A surface that mixes exposed hydrocarbon with charged groups and free backbone poses a difficult problem: a partner must cover the greasy parts without stranding polar atoms away from water. The site considered here, on an RNA-directed DNA polymerase from Araneus ventricosus, spreads such a mixture over loops, strands and helices.

The target sequence, possibly a single domain of the protein, is: MTHVDALSRSPINIFCISFDNILPRLKSAQDSDNEVKAIKELLRISAYEDCCDPNGILYKFVEGKELVVVPDNMQTEIIRNAHERGHTGVKYTEKHLQDYYYIPKLRQKVEKIISNCVHCI

The binder is a 119-residue nanobody, which starts as: QLQLVESGGGLVQPGGSLRLSCEASGSISGIYSMAWYRQAPGKQRELVAWISNDGGTRYADSVKGRFTISRDNAKNTVYLQMNSLRPEDTAIYYCAALQYGLYPPERHWGKGTPVTVSS

Predicted starting complex, target first:
Amino acid sequence: MTHVDALSRSPINIFCISFDNILPRLKSAQDSDNEVKAIKELLRISAYEDCCDPNGILYKFVEGKELVVVPDNMQTEIIRNAHERGHTGVKYTEKHLQDYYYIPKLRQKVEKIISNCVHCI
Amino acid sequence: QLQLVESGGGLVQPGGSLRLSCEASGSISGIYSMAWYRQAPGKQRELVAWISNDGGTRYADSVKGRFTISRDNAKNTVYLQMNSLRPEDTAIYYCAALQYGLYPPERHWGKGTPVTVSS
């Protein structure tokens, strides 16, 4: 069986996204959010607040980094997953999320989720 | 895991051109976007050019019309064509990639390639 050998000799497209990527879930959540939908429509005709929407996914540039805009209905999940990966404290959890996700009032939301974590008390 | 290797930097006269390359290797699945940043001595690192996996691009105002970011998916490589270079373009240029997956996303950085624009 040489299936692996054939794959190892083929060029791999660096822009290929796996099905388990969180981006498709974020895109679906963004497309269900009326405010995000309105921003995406505006971006078709003009610039708006350092935003862009490549691949239909809304991002906001903050200090030169593209942060994916997290709709309200996914914010708790994303924060909880980041905390529970190692039960990290507020500062580490916030720092990790700030590099990738745009979540308004992030510190307050992280503090609330961690204060309710039984394993961390 | 994911490795980014820049090349193509060097010394060039004002008005000259350089083409930077960034080759991605290792665990390259899930790269959403790649970008070039630069950092001059004593300054903060700044975004220069950005390209998404659907071909969308974004440029710093200071380089619009002079620099072009492009990609070659067959070679897993992103390029920065820098034309009409000026002394203020002198910096270390870093390649970066944003990668998403089952785990929290990661932003990966190359080691940088120096560009000096001077007589």
């Amino acid at each position: 069986m040489t299936h692996v050998d054939a794959l190892s000799r083929s060029p791999i497209n660096i822009f290929c996204i796996s099905f388990d990527n969180i981006l498709p879930r974020l895109k679906s959540a963004q497309d269900s959010d009326n405010e995000v939908k309105a921003i995406k429509e505006l971006l078709r005709i003009s610039a708006y607040e350092d935003c862009c929407d490549p691949n239909g996914i809304l991002y906001k540039f903050v200090e030169g980094k593209e942060l994916v805009v997290v709709p309200d209905n996914m914010q708790t999940e994303i924060i909880r997953n980041a905390h529970e990966r190692g039960h990290t404290g507020v500062k580490y959890t916030e720092k990790h999320l700030q590099d990738y996700y745009y979540i308004p009032k992030l510190r307050q939301k992280v503090e609330k989720i961690i204060s309710n974590c039984v394993h961390c008390i | 895991q994911l490795q980014l290797v820049e090349s193509g930097g060097g010394l060039v006269q004002p008005g000259g051109s350089l083409r930077l390359s960034c080759e991605a290797s290792g665990s390259i699945s899930g790269i959403y976007s790649m970008a070039w940043y630069r950092q001059a001595p004593g300054k903060q690192r700044e975004l220069v050019a950005w390209i998404s996996n659907d071909g969308g691009t974004r440029y710093a105002d200071s380089v619009k019309g002079r620099f072009t970011i492009s990609r070659d998916n067959a070679k897993n490589t992103v390029y920065l064509q820098m034309n009409s270079l000026r002394p203020e373009d002198t910096a270390i240029y870093y390649c970066a990639a944003l990668q998403y997956g089952l785990y929290p996303p990661e932003r990966h950085w190359g080691k940088g390639t120096p560009v000096t624009v001077s007589s």

Every structure is generated by a model, and every effect on binding is predicted from those structures rather than measured. Residues are numbered sequentially along each chain, not by an antibody convention. Each round mutates the best design so far, called the reference.

If Ile31Arg is made in the first round, the binder is predicted to bind the target worse. This isoleucine, in the binding loop CDR1, rests against target Ile14, whereas the arginine variant cannot be placed reliably. A charged group is probably a poor substitute beside that hydrocarbon.

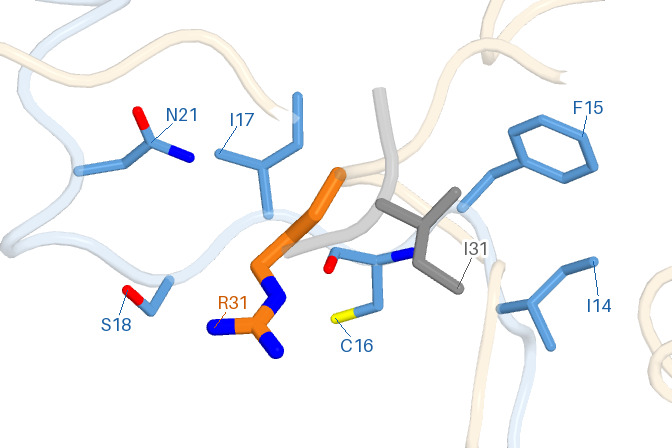
Ile31Arg overlaid on the earlier pose near target Ile14 and Phe15, with the old side chain gray, the new one orange and target residues blue. Each close-up shows one of several predicted models, with close polar atoms joined by dashes; a bond that most other predictions lack is treated as absent in the text.

Following Ile28Glu, the binder is expected to bind about as strongly as before. The CDR1 isoleucine touches target Ile12 and Ile14, while glutamate finds no lasting partner. That packing appears dispensable, and the starting design remains the reference.

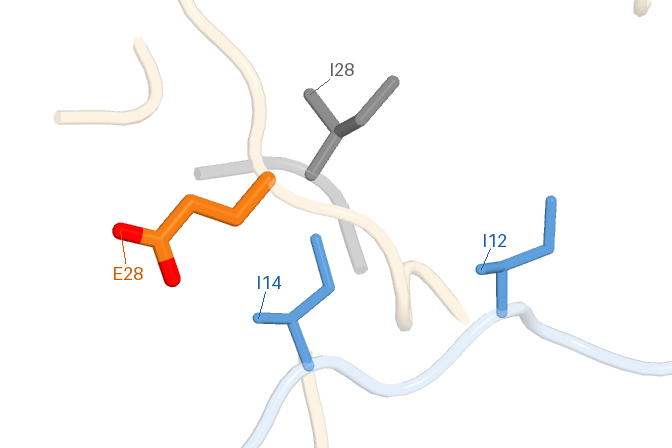
Ile28Glu beside target Ile12 and Ile14.

As a variant of the reference, Tyr100Phe is a stronger predicted binder, and it is carried forward. The binder's tyrosine, in CDR3, lies against target Ile22 and Leu23. Phenylalanine keeps both, adds target Asn21, Val68 and Tyr101, and hydrogen-bonds to Asn21 through its backbone. Shedding the hydroxyl plausibly lets the ring settle into a largely nonpolar hollow. Elsewhere, binder Arg107 gains a salt bridge to target Asp99, while binder Tyr32 loses its hydrogen bond to the backbone of target Pro54.

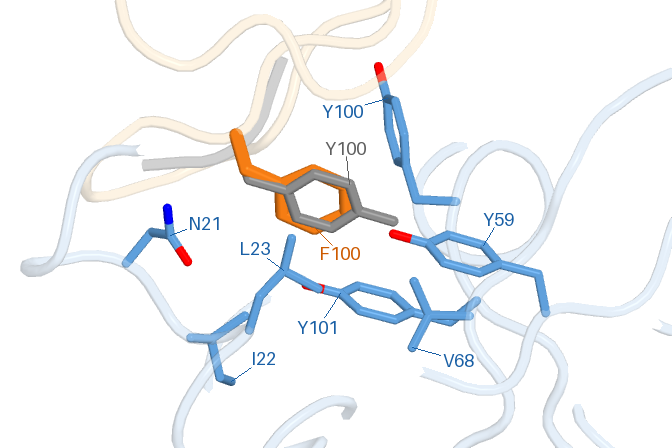
Binder Tyr100Phe among target Asn21, Ile22, Leu23, Val68 and Tyr101.

After Ile28Thr, Ser52Ala and Tyr103Phe together, predicted binding is essentially unchanged, and the reference stands. In CDR2, alanine meets target Pro54 just as serine does. Binder positions 28 and 103 let go of target Asn13 and Arg85, respectively, and several other CDR3 contacts lapse. Either these contacts matter little or the mutations offset one another.

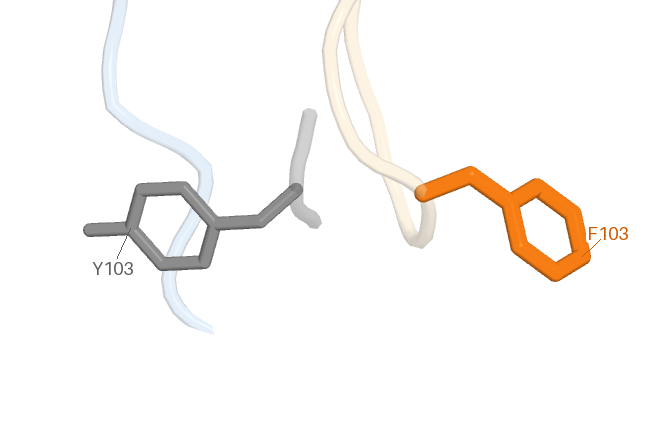
Tyr103Phe, with no target residue close enough to be drawn.

Per the model, Tyr32Asp lowers affinity for the target. In the reference this CDR1 ring lies against target Ile17 and Leu23; with aspartate, no dependable pose emerges. A short carboxylate presumably cannot cover these side chains, and it is costly to strip of water.

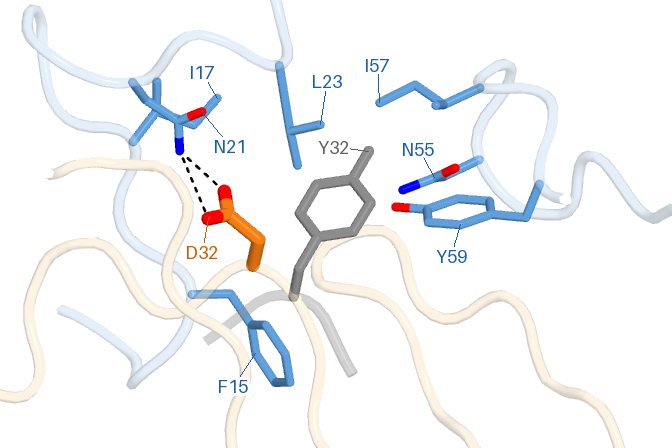
Tyr32Asp near target Ile17, Asn21 and Leu23.

If Ile28Pro, Ile31Met and Gly101Arg are combined, the binder is expected to bind far worse. The two isoleucines contact target Asn13 and Ile14, and the CDR3 glycine grazes target Asp20 and Asn21. The variant has no trustworthy pose. Proline may constrain CDR1, or arginine may crowd CDR3, but no single mutation can be blamed.

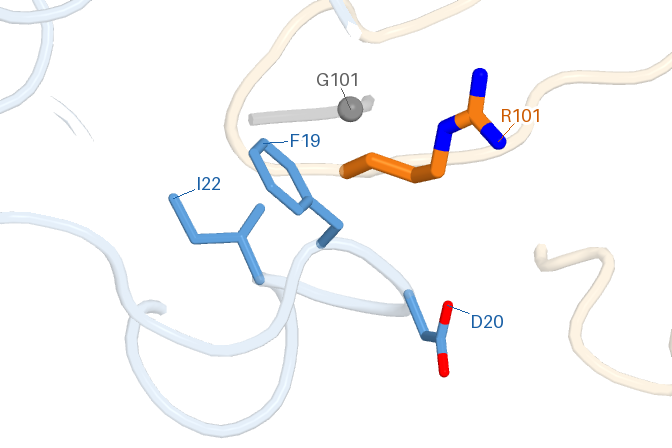
Gly101Arg near target Phe19, Asp20 and Ile22.

Following Ile28Thr, Arg58Tyr and Pro104Gly, modelled binding is much weaker. In the reference, binder Ile28 touches target Asn13, Arg58 in CDR2 pairs with target Asp50 and leans on Phe61, and Pro104 in CDR3 meets target Arg85 and His96. The model cannot seat the variant with confidence, and this round alone does not separate the three effects.

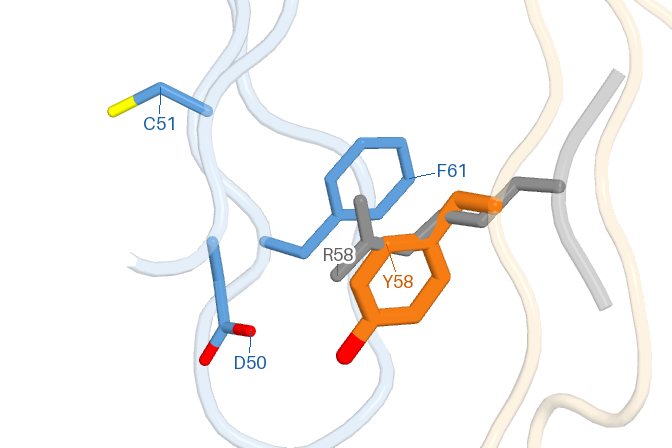
Arg58Tyr beside target Asp50, Cys51 and Phe61.

Taken alone, Pro104Gly makes a stronger predicted binder and becomes the reference. Glycine gives up the proline's packing against target Arg85 and His96, only brushing the former. Binder Arg58 and Arg107 gain packing on target Asp50 and Tyr100, respectively, although some polar CDR3 contacts disappear, including the bridge to target Asp99. The contacts do not readily explain the gain; a freer backbone may let the loop relax.

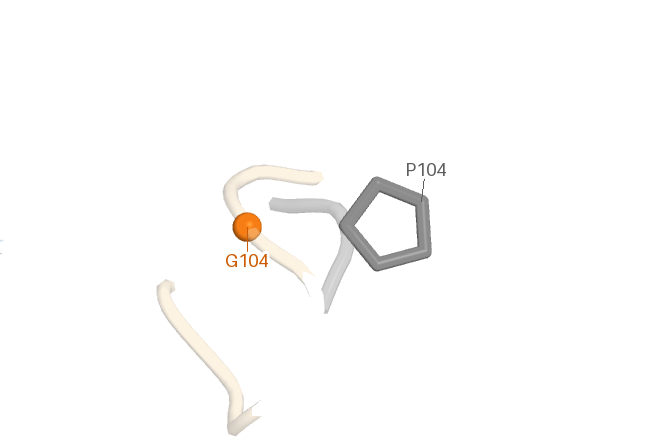
Pro104Gly, with no target residue within drawing range.

Computed binding after Arg58Tyr by itself is greatly reduced. Arginine lies along target Asp50 and Phe61 and forms a salt bridge with the aspartate, while the tyrosine variant finds no convincing placement. A phenol can pack but offers no positive charge, which may also account for the earlier triple mutant containing it.

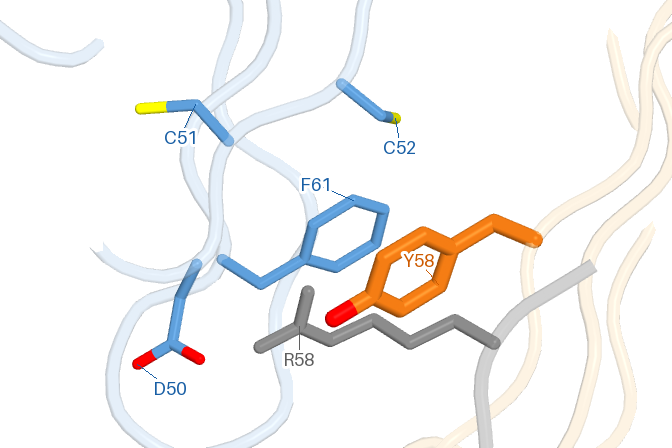
Arg58Tyr with target Asp50, Cys52 and Phe61.

According to the model, Leu98Met leaves affinity about where it is. Both CDR3 side chains contact target Glu66 and Tyr100, but the pose shifts. Binder Tyr32 trades target Leu23 for Asn55, Tyr59 and Glu66, and some packing on target Gly64 and Pro54 is lost. The exchanges seem to balance, and leucine stays.

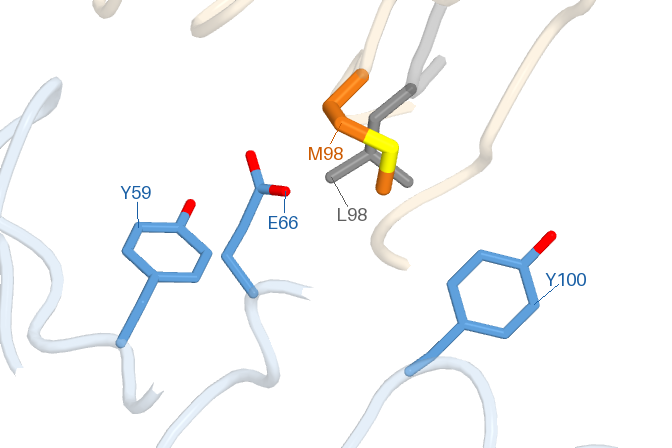
Leu98Met near target Tyr59, Glu66 and Tyr100.

If Leu102Arg is made, the binder is predicted to bind better, and this variant becomes the reference. The CDR3 leucine simply rests on target Asp20; arginine keeps that contact and adds a hydrogen bond between the two backbones. Positive charge may suit the acidic neighbor, although no salt bridge appears. In CDR1, Ile28 picks up target Ile12 and Asn13, and Tyr32 hydrogen-bonds to target Asn21.

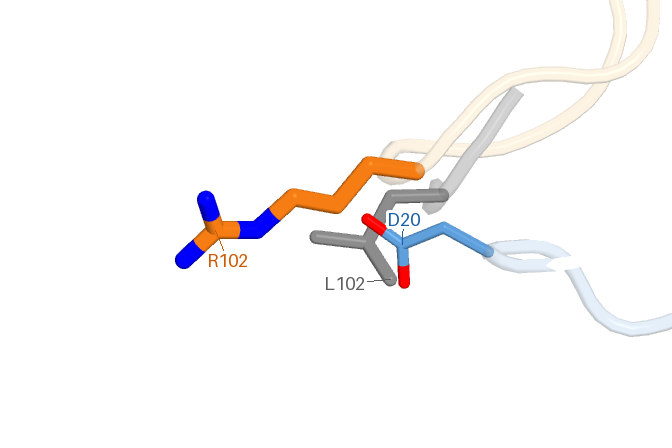
Leu102Arg beside target Asp20.

Following Ile31Val, Asn53Ile and Phe100His, the binder is expected to bind far more weakly. In the reference, binder Ile31 covers target Ile14 and Phe15, Asn53 in CDR2 touches target Phe15 and hydrogen-bonds to Asn55, and Phe100 fills its hollow. The variant's pose is uncertain. A smaller aliphatic group, a missing amide and a more polar ring could each contribute.

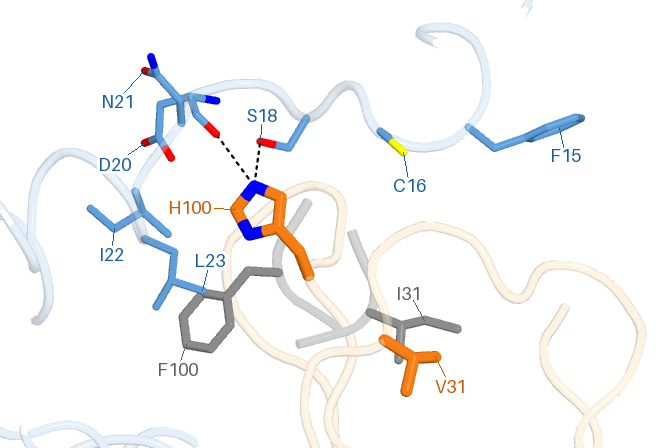
Phe100His and Ile31Val near target Phe15, Asn21, Ile22 and Leu23.

As a variant of the present reference, Arg58Tyr is a much weaker predicted binder. This time a pose is available: tyrosine still reaches target Phe61 but loses all contact with Asp50, and some CDR1 contacts also lapse. Since the aromatic packing survives, the charge pair looks like the essential part of arginine's role.

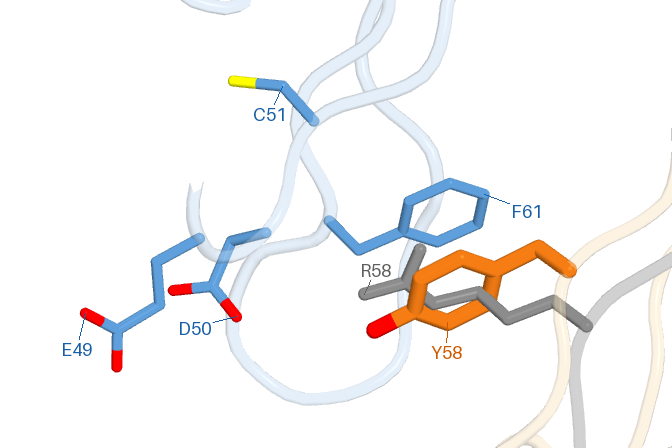
Arg58Tyr near target Glu49, Asp50 and Phe61.

With Leu98Met made on this same reference, predicted binding falls sharply. Leucine packs against target Glu66 and Tyr100, but methionine now scarcely reaches Glu66. The binder shifts, gaining some packing elsewhere but breaking the backbone hydrogen bond between its Gly30 and target Cys16. A mutation tolerated in one background can thus be costly in a close relative.

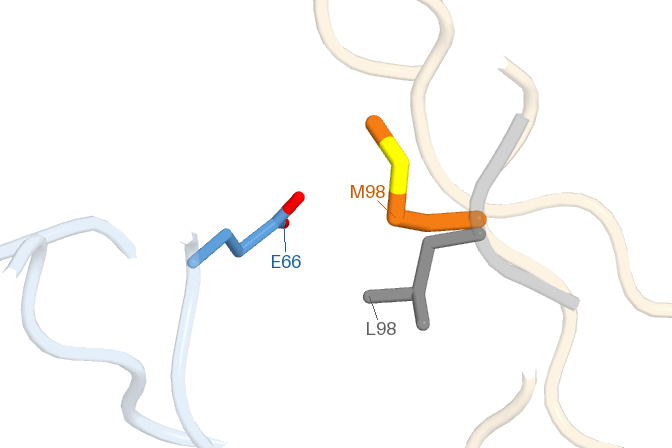
Leu98Met beside target Glu66.

Per the model, Ser29Leu, Ser33Leu and Arg58Trp together lower affinity greatly. In CDR1, Ser29 skims target Cys16 and Ser18, and Ser33 hydrogen-bonds to target Glu66. No reliable pose results, but leucine's side chain cannot supply that bond, nor can tryptophan form a salt bridge with target Asp50. Their shares of the loss remain unresolved.

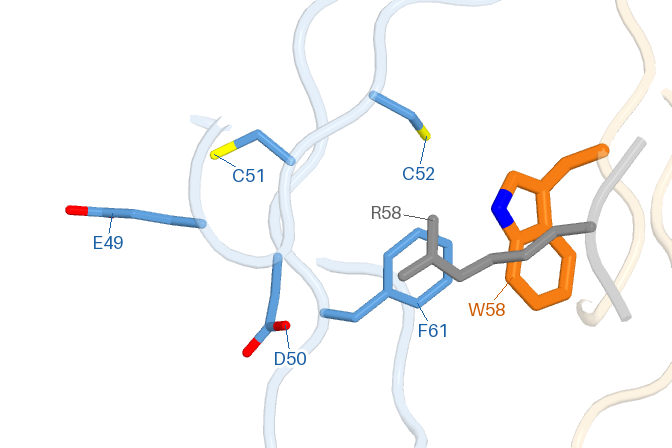
Arg58Trp near target Glu49, Asp50 and Phe61.

If Asn53Gln, Phe100Asn and Arg107Ser are made, the binder is predicted to bind far worse. Arg107, in CDR3, forms a salt bridge with target Glu66, hydrogen-bonds to target Asp99 and Tyr100, and lies against target Lys65 despite their like charges. Serine is unlikely to sustain this network. However, the variant, which cannot be placed securely, also lacks the Phe100 ring and has a longer amide at 53, so the cause may be shared.

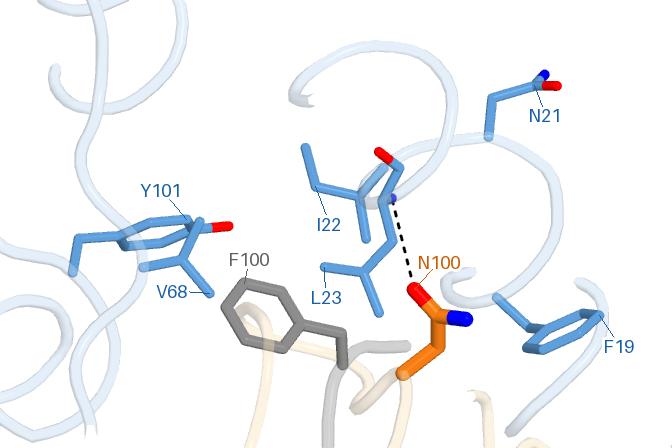
Phe100Asn among target Ile22, Leu23, Val68 and Tyr101.

Following Phe100Ile alone, computed binding is much weaker. Isoleucine retains packing on target Asn21 and Leu23 but loses Ile22, Val68, Tyr101 and the backbone hydrogen bond. Binder Tyr32 also loses its bonds to target Ser18 and Asn21. Hydrophobicity appears insufficient here without the reach and flat face of a ring.

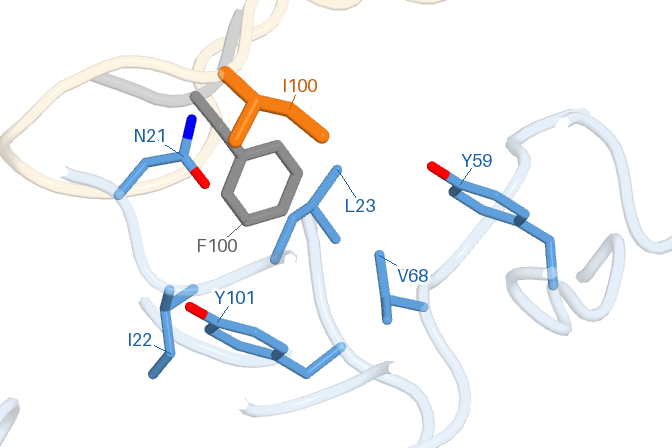
Phe100Ile among target Asn21, Ile22, Leu23, Val68 and Tyr101.

The variant carrying Asn53Asp, Gly56Thr and Tyr103Phe is a stronger predicted binder and becomes the reference. In CDR2, Asp53 preserves the contacts with target Phe15 and Asn55 and adds Ile17, while Thr56 lightly meets target Pro54, where glycine has no stable partner. Binder Phe103 exchanges packing on target Arg85 for a hydrogen bond from its backbone, and binder Tyr32 gains packing on target Ile17. The credit belongs to the set as a whole.

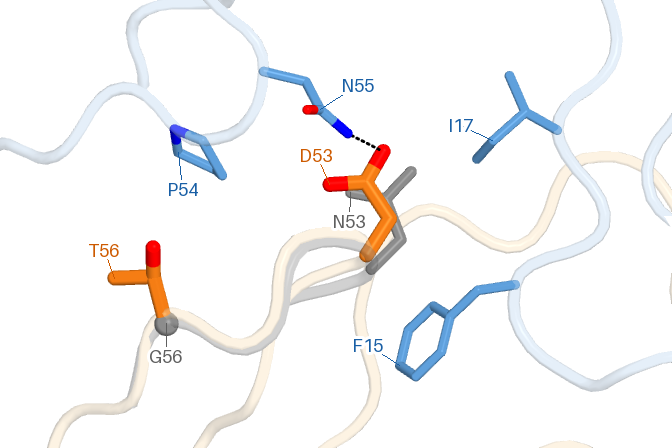
Asn53Asp and Gly56Thr near target Phe15, Ile17, Pro54 and Asn55.

This last reference is the best design overall and is predicted to bind far better than the start. It carries Asn53Asp, Gly56Thr, Tyr100Phe, Leu102Arg, Tyr103Phe and Pro104Gly, and reads: QLQLVESGGGLVQPGGSLRLSCEASGSISGIYSMAWYRQAPGKQRELVAWISDDGTTRYADSVKGRFTISRDNAKNTVYLQMNSLRPEDTAIYYCAALQFGRFGPERHWGKGTPVTVSS

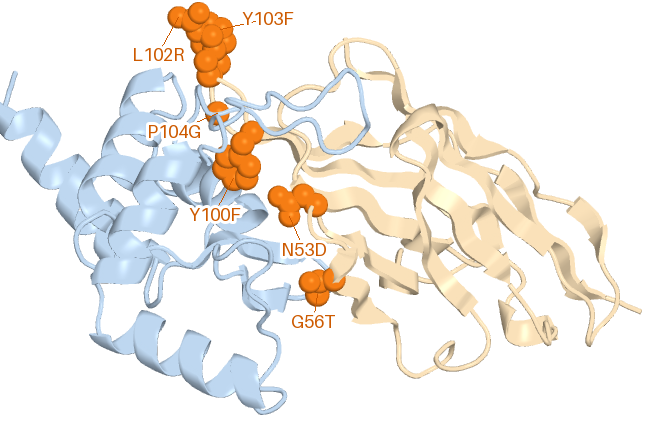
The final complex, with the target pale blue, the binder pale orange and side chains that differ from the start as orange spheres.

For this target, the predictions favor nonpolar anchors accompanied by specific charge pairs. The clearest preferences are phenylalanine at binder position 100, facing target Ile22, Leu23, Val68 and Tyr101, and arginine at 58, paired with target Asp50. They also favor the binder's Ile31 and Tyr32 along the hydrophobic stretch from target Ile14 to Leu23, and its Leu98 against target Glu66 and Tyr100. Binder Ser33, Trp50 and Arg107 surround that glutamate with polar partners, although none is tested alone. In CDR3, arginine at 102 and glycine at 104 each improve predicted binding; the binder's Asp53, Thr56 and Phe103 are supported only as a group, and position 28 appears permissive.

The predictions argue against arginine at 31 or aspartate at 32, a neutral aromatic at 58, methionine at 98 once Arg102 is present, and any loss of the ring at 100.